Scientist: The target is the Type I restriction enzyme R protein N-terminal domain-containing protein, and the binder is a 72-residue minibinder.

Target sequence: MKVRKEKQLYEVIKERLEEILKAKFNDFYLEITADTGFSNKLKSEIPRGREIIFNFLKKARPDITGFVKENSFSYFIVVEIKNSSIELDDIYQTKKYAQLFGAKYALLISTNEIPEEIKRLDKTINPDFLSGAYGYRIVLVHLDINKKEFVEWYEKKPF

Starting binder sequence: NAREERERAIYAELKRLDRQFNDTGRQIYDVNREMRRTGDPDDPDLLRRLRRLYAEIKRIDAQIMRASERLQ

Both the structures and the binding calls here are computed predictions; none of them is a measurement.

Scientist: The first step makes four substitutions in the binder: Asp18→Asn, Phe21→Ser and Arg26→Gln in helix 1, and Asp43→Phe at the start of helix 2. How does it fare?

Colleague: Predicted binding is stronger, so this becomes the incumbent. Asp18 hydrogen-bonds to target Tyr92 and forms a salt bridge with target Lys95; Asn18 keeps the first and loses the second. Phe21 gives up its contacts with target Lys95, Lys96 and Gln99, and Ser21 makes no steady ones. Gln26 stays against target Ala133 and adds a hydrogen bond to the backbone of target Tyr134. Phe43 now rests on target Ile52, where Asp43 touched nothing. A nonpolar ring plausibly suits that isoleucine better than a charge, but the pose also shifts and the four changes can't be separated.

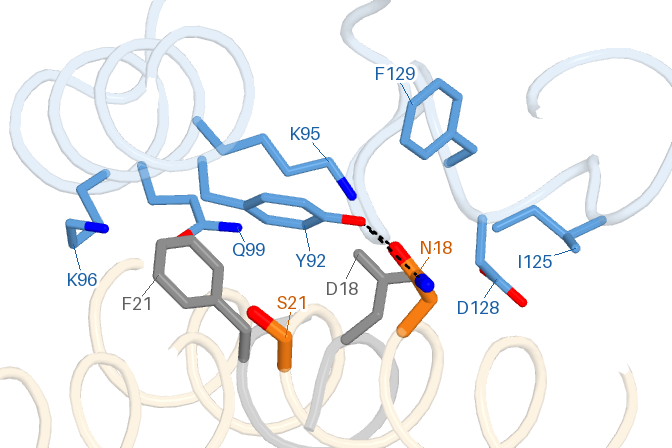
Close-up of Asp18→Asn and Phe21→Ser, with old side chains gray, new ones orange, and target residues Tyr92, Lys95, Lys96, Gln99, Ile125, Asp128 and Phe129 blue. The close-ups each come from a single predicted structure, whose polar contacts are dashed; the description keeps to bonds found in a majority of the models.

Scientist: Next come three substitutions in helix 1: Tyr11→Phe, Lys15→Gln and Gln26→Tyr. What happens?

Colleague: The predicted effect is strongly negative, and the incumbent stays. Before the change, Tyr11 lies against target Thr124, Lys15 against target Ile125, and Gln26 holds Ala133 and the backbone of Tyr134. Afterwards the model can't place the binder reliably, so there are no new contacts to interpret. One possible factor is that Phe11 lacks tyrosine's polar hydroxyl, but nothing here isolates it.

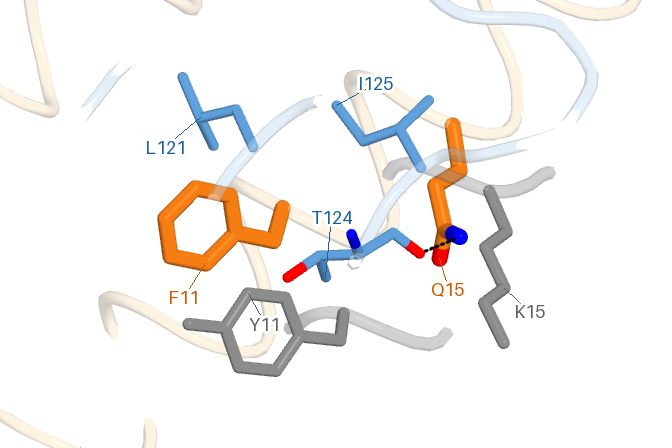
Close-up of Lys15→Gln and Tyr11→Phe, with target residues Leu121, Thr124 and Ile125.

Scientist: This step changes the far end of helix 2: Met65→Trp and Ser68→Leu. Does the incumbent hold?

Colleague: It does; the pair is predicted to destabilize the complex severely. Met65 touches target Leu88 and Asp89, while Trp65 keeps only Asp89. Leu68 reaches both residues, where Ser68 merely grazed Leu88. The pose shifts, and at the other end Tyr11 loses Thr124, Leu14 loses Ile125 and Asn18 loses its hydrogen bond to Tyr92. The added bulk may be what displaces the binder.

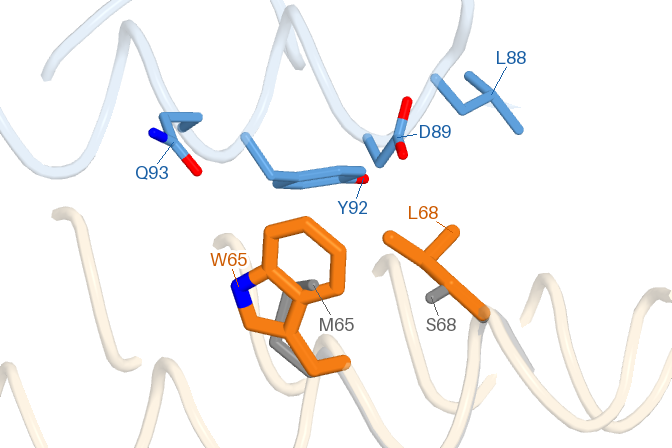
Close-up of Met65→Trp and Ser68→Leu, with the old binder laid onto the new pose and target residues Leu88, Asp89, Tyr92 and Gln93.

Scientist: Now two substitutions in helix 1: Glu7→Arg and Lys15→Ala. What is the call?

Colleague: Predicted binding is stronger, and the design carrying both is the new incumbent. Residue 7 has no steady target contact before or after. Ala15 only brushes target Ile125 and Asn126, less than Lys15 had. Nearby, Asn18 gains hydrogen bonds to Lys95 and to the backbone of Asp128, while Arg19 loses its salt bridge with Asp128. The smaller Ala15 may leave room for Asn18 to settle, though Glu7→Arg came along too.

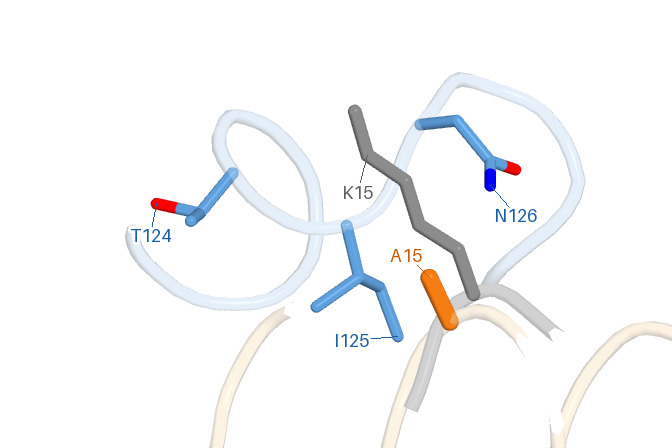
Close-up of Lys15→Ala, with target residues Thr124, Ile125 and Asn126.

Scientist: Four substitutions follow: Ala15→Leu, Asn18→Leu and Tyr29→Asp in helix 1, with Phe43→Tyr in helix 2. Better or worse?

Colleague: Much worse, by prediction, so the incumbent is unchanged. It has Asn18 hydrogen-bonded to Tyr92, Lys95 and the backbone of Asp128, Tyr29 against target Gly102 and Tyr134, and Phe43 on Ile52. The new model gives no dependable placement. Leucine's side chain cannot hydrogen-bond, so Leu18 would forfeit all of Asn18's polar links; that is a likely contributor, not a proven one.

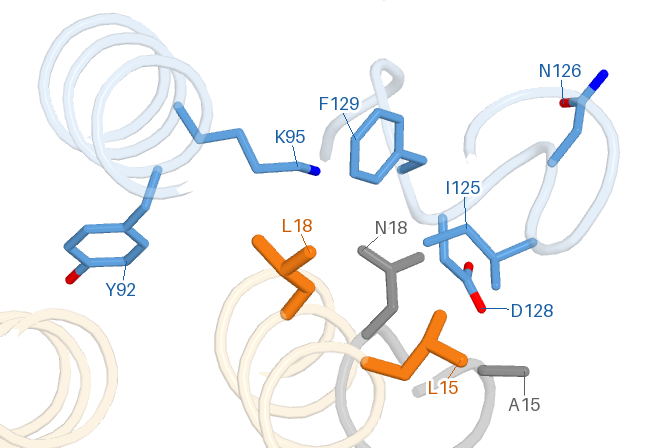
Close-up of Asn18→Leu and Ala15→Leu, with target residues Tyr92, Lys95, Ile125, Asn126, Asp128 and Phe129.

Scientist: What of Ser21→Ile and Ile28→Tyr in helix 1, together with Phe43→Ser and Ser68→Phe in helix 2?

Colleague: This step is predicted to destabilize the complex by a wide margin, and it is dropped. In the incumbent, Ile28 sits on target Gln99 and Leu100 and Phe43 on Ile52, while Ser21 and Ser68 make only marginal contact. Again the binder has no trustworthy position afterwards. Ser43 is small and polar, a poor match for Ile52, and Tyr28 is larger than the isoleucine it replaces; either could matter.

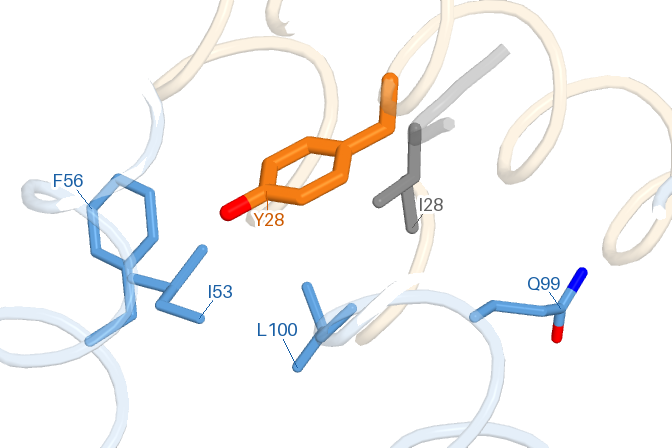
Close-up of Ile28→Tyr, with target residues Ile53, Phe56, Gln99 and Leu100.

Scientist: The next step pairs Asn32→Gln in helix 1 with Tyr54→Met in helix 2. What do the predictions say?

Colleague: Predicted binding is far weaker, and the incumbent remains. Gln32 keeps Asn32's hydrogen bond to the backbone of target Leu100 and also leans on that residue. Met54 keeps Lys96 and Leu100 but loses target Phe56. Elsewhere, Gln26 loses its bond to Tyr134's backbone, Ile28 loses Leu100 and Tyr29 loses Gly102. Loss of the aromatic ring beside Phe56 is a reasonable suspect.

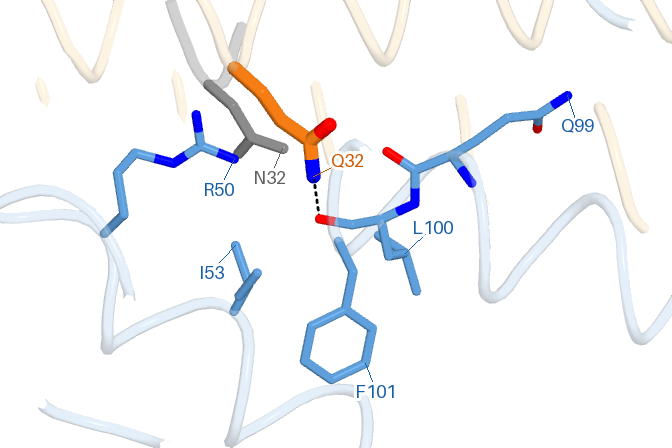
Close-up of Asn32→Gln, with target residues Arg50, Ile53, Gln99, Leu100 and Phe101.

Scientist: Here are four more: Ala15→Trp, Asn18→Asp and Met35→His in helix 1, and Lys58→Glu in helix 2. Where does that lead?

Colleague: To a large predicted loss, so nothing is carried forward. Some contacts look richer: Trp15 covers Ile125 and Phe129, Asp18 forms a salt bridge with Lys95, and Glu58 forms one with Lys96. But Asp18 loses its hydrogen bonds, His35 gives up Gly49 and Ile52 for a faint touch on Arg48, and Asn22 loses Lys95 and the backbone of Asp128. The pose shifts, perhaps because Trp15 is so much larger than alanine.

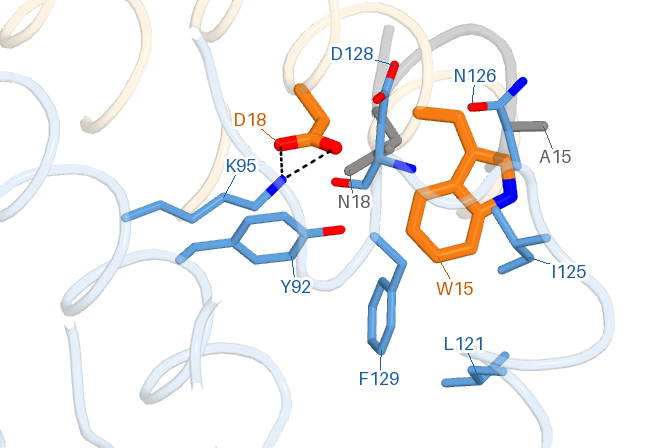
Close-up of Asn18→Asp and Ala15→Trp, with target residues Tyr92, Lys95, Leu121, Ile125, Asn126, Asp128 and Phe129.

Scientist: Two substitutions in helix 2 now: Leu50→Met and Met65→Gln. Any effect?

Colleague: A strongly negative one, as predicted, and the incumbent stands. Met65 lies across Leu88, Asp89 and Tyr92; Gln65 just grazes Asp89. Met50 keeps a light touch on Ile52 and loses the one on Phe56. Phe43 also comes away from Ile52. Polar Gln65 probably suits Leu88 less well than methionine does.

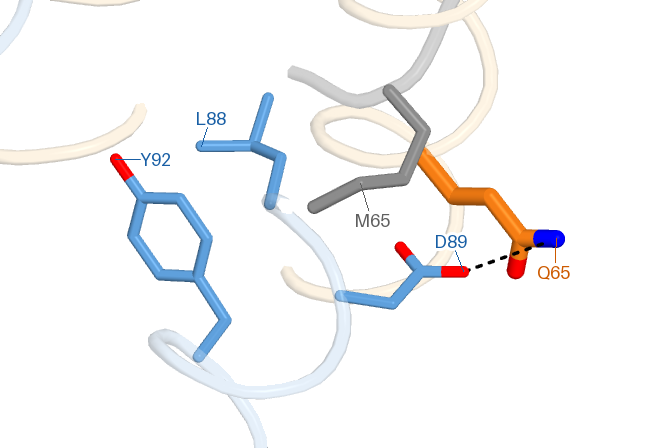
Close-up of Met65→Gln, with target residues Leu88, Asp89 and Tyr92.

Scientist: Back in helix 1, the step is Ile28→Val with Asn32→Arg. How does it compare?

Colleague: It compares badly: predicted binding is far weaker, and the incumbent is kept. Val28 only skims Gln99 and no longer reaches Leu100, which fits its smaller size. Arg32 swaps the hydrogen bond to Leu100's backbone for one to Phe101's. The pose shifts, Asn18 loses Tyr92 and Ile125, and the gains of Arg51 and Tyr54 on Ile52 don't compensate in the prediction.

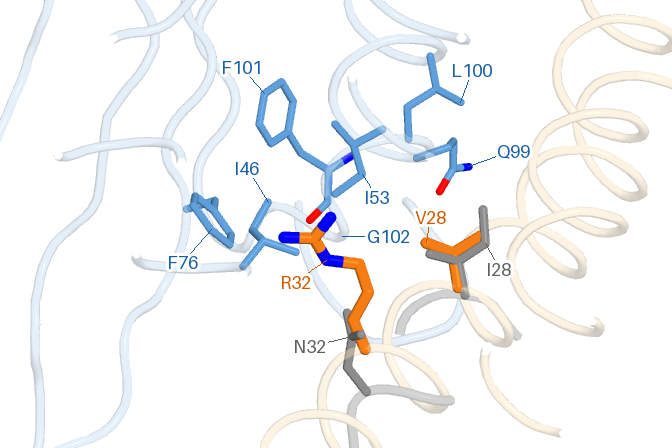
Close-up of Asn32→Arg and Ile28→Val, with the old binder laid onto the new pose and target residues Ile46, Ile53, Phe76, Gln99, Leu100, Phe101 and Gly102.

Scientist: Four nonpolar swaps come next: Ile28→Phe in helix 1, and Leu47→Phe, Met65→Leu and Leu71→Val in helix 2. What is the result?

Colleague: The complex is predicted to be much less stable, and the incumbent survives. Phe28 and Phe47 both gain Phe56, yet Leu65 keeps only a trace of Asp89, and Val71 loses a slight touch on Leu121. Asp61 also loses its salt bridge with Lys96. The contacts don't show which change is to blame; added aromatic contact evidently isn't enough.

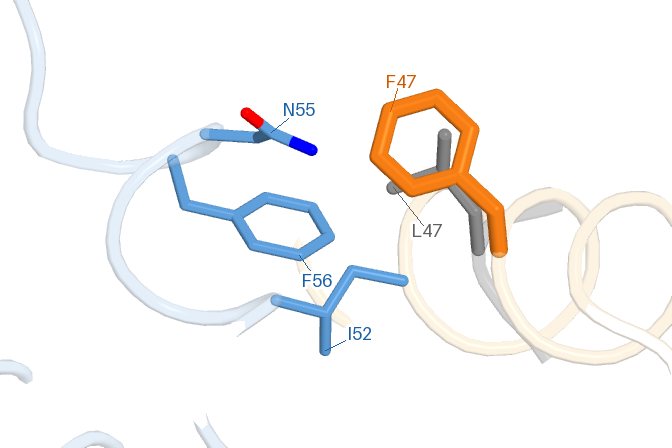
Close-up of Leu47→Phe, with target residues Ile52, Asn55 and Phe56.

Scientist: Consider Leu14→Met in helix 1 with Phe43→Leu in helix 2. Which way does it go?

Colleague: The predicted effect is positive, and this design takes over as the incumbent. Met14 settles against Ile125, which Leu14 only grazed. Leu43 touches Gly49 and Ile52 more lightly than Phe43 touched Ile52. Asn18 adds contact with Tyr92. Methionine's longer side chain may help it reach Ile125, but the two substitutions aren't separated.

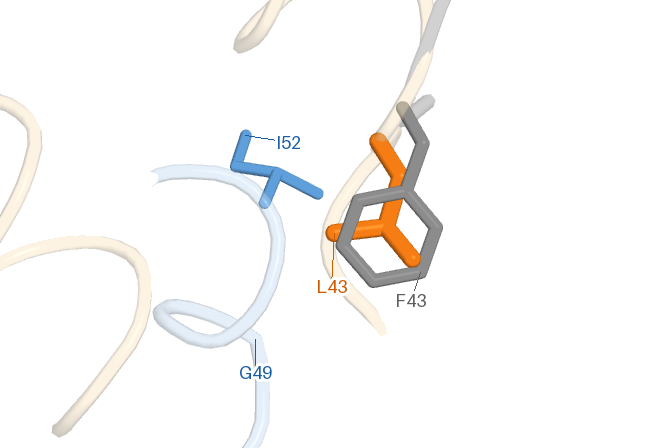
Close-up of Phe43→Leu, with target residues Gly49 and Ile52.

Scientist: Now helix 2 takes Leu43→Phe, restoring the earlier residue, plus Lys58→Met. Does that help?

Colleague: No, predicted binding is weaker, though the drop is less drastic than many before it. The incumbent stays. Phe43 finds no steady contact this time. Met58 touches Phe56 and Leu100 as well as Lys96, but Leu50 loses Phe56. Met58 may compete with Leu50 for that ring.

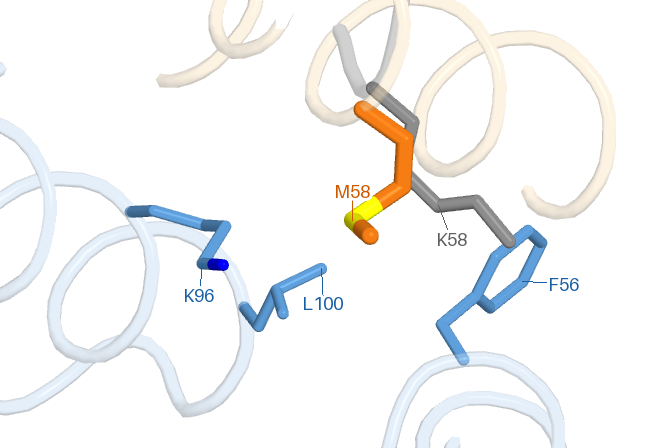
Close-up of Lys58→Met, with the old binder laid onto the new pose and target residues Phe56, Lys96 and Leu100.

Scientist: What about Met35→Tyr and Arg36→Gln near the end of helix 1, with Met65→Val in helix 2?

Colleague: Together they are predicted to stabilize the complex, and they define the new incumbent. Tyr35 keeps Gly49 but drops Arg50 and Ile52. Arg36 sits near target Arg50, a like charge; Gln36 removes that, and its backbone hydrogen-bonds to Arg48. Val65 keeps Leu88 and Asp89 without Tyr92, and Leu46 gains Ile52. Relief of the charge repulsion is a plausible gain, shared with two other changes.

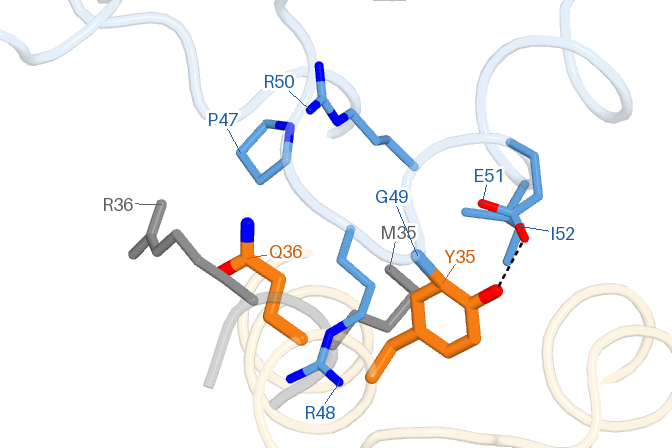
Close-up of Met35→Tyr and Arg36→Gln, with target residues Pro47, Arg48, Gly49, Arg50, Glu51 and Ile52.

Scientist: The step here is Asn18→Thr in helix 1 and Leu50→Gln, Tyr54→Phe and Ile57→Leu in helix 2. What changes?

Colleague: Predicted binding falls sharply, leaving the incumbent in place. Thr18 keeps the hydrogen bond to Tyr92 but loses those to Lys95 and Asp128's backbone. Phe54 retains Phe56, Lys96 and Leu100 but not Tyr54's hydrogen bond to target Gln93, as expected without a hydroxyl. Gln50 and Leu57 keep their contacts, and Asp61 loses its salt bridge with Lys96.

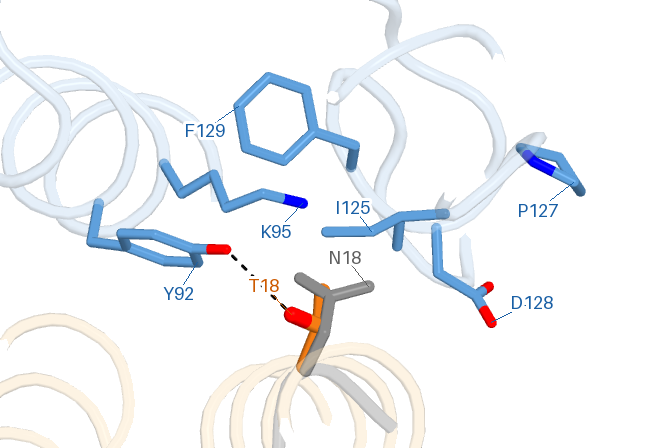
Close-up of Asn18→Thr, with target residues Tyr92, Lys95, Ile125, Pro127, Asp128 and Phe129.

Scientist: And Tyr54→Met with Val65→Gln, both in helix 2?

Colleague: They are predicted to weaken binding greatly, so the incumbent is retained. Met54 loses both Phe56 and the hydrogen bond to Gln93, and Gln65 barely meets Leu88 and Asp89. Met14, Ile28 and Leu46 also lose contacts. Methionine can't replace tyrosine's ring or hydroxyl, which may explain part of the fall.

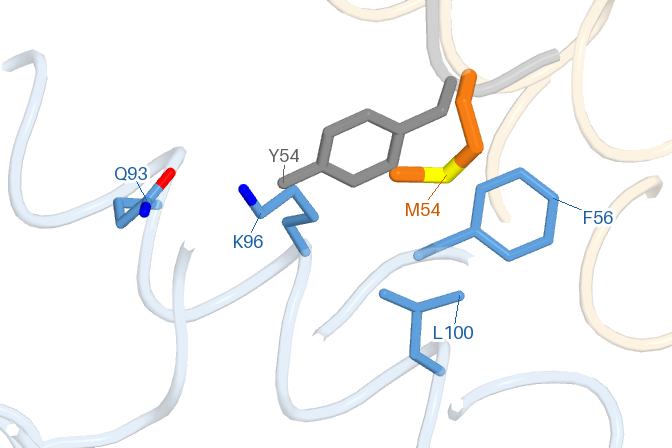
Close-up of Tyr54→Met, with target residues Phe56, Gln93, Lys96 and Leu100.

Scientist: Which design is best overall, then?

Colleague: The one set by Met35→Tyr, Arg36→Gln and Met65→Val, on top of the earlier accepted steps. Its predicted binding is far stronger than the starting design's.

Final binder sequence: NAREERRRAIYAEMARLNRQSNDTGQQIYDVNREYQRTGDPDLPDLLRRLRRLYAEIKRIDAQIVRASERLQ

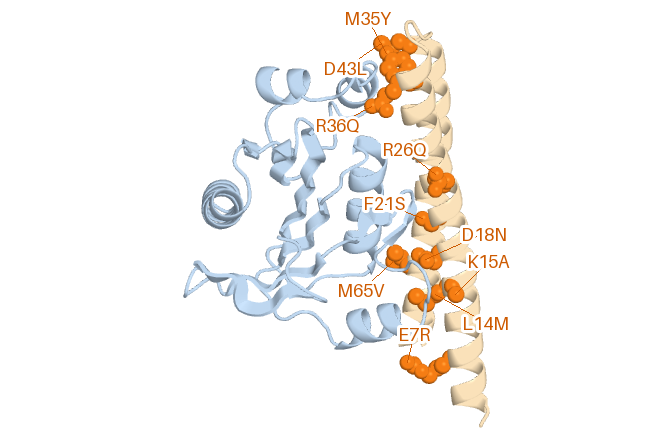
The whole final complex, with the target pale blue, the binder pale orange, and side chains that differ from the start shown as orange spheres.

Scientist: What does this target want from a binder?

Colleague: The predictions favor a polar anchor in helix 1 and a mostly nonpolar face in helix 2. Asn18 links Tyr92, Lys95 and Asp128's backbone; Leu, Asp and Thr there all appear in steps that fall sharply. Beside it, small Ala15 is favored over Gln, Leu or Trp. Ile28 meets Leu100, and Tyr, Val and Phe all fare badly in its place, as do Gln and Arg at Asn32.

In helix 2, Tyr54 offers a ring to Phe56 and a hydrogen bond to Gln93; neither Met nor Phe supplies both. Leu43, Leu46, Leu47 and Leu50 gather around Ile52. Position 65 favors compact, nonpolar Val by Leu88, while Gln and Trp do poorly; Leu also fails, but alongside three other changes. Avoid a positive charge at position 36, near Arg50, and don't assume that a bigger side chain or one extra salt bridge will help. Nearly all these substitutions came in groups, so each lesson is a lead to test singly, not a settled rule.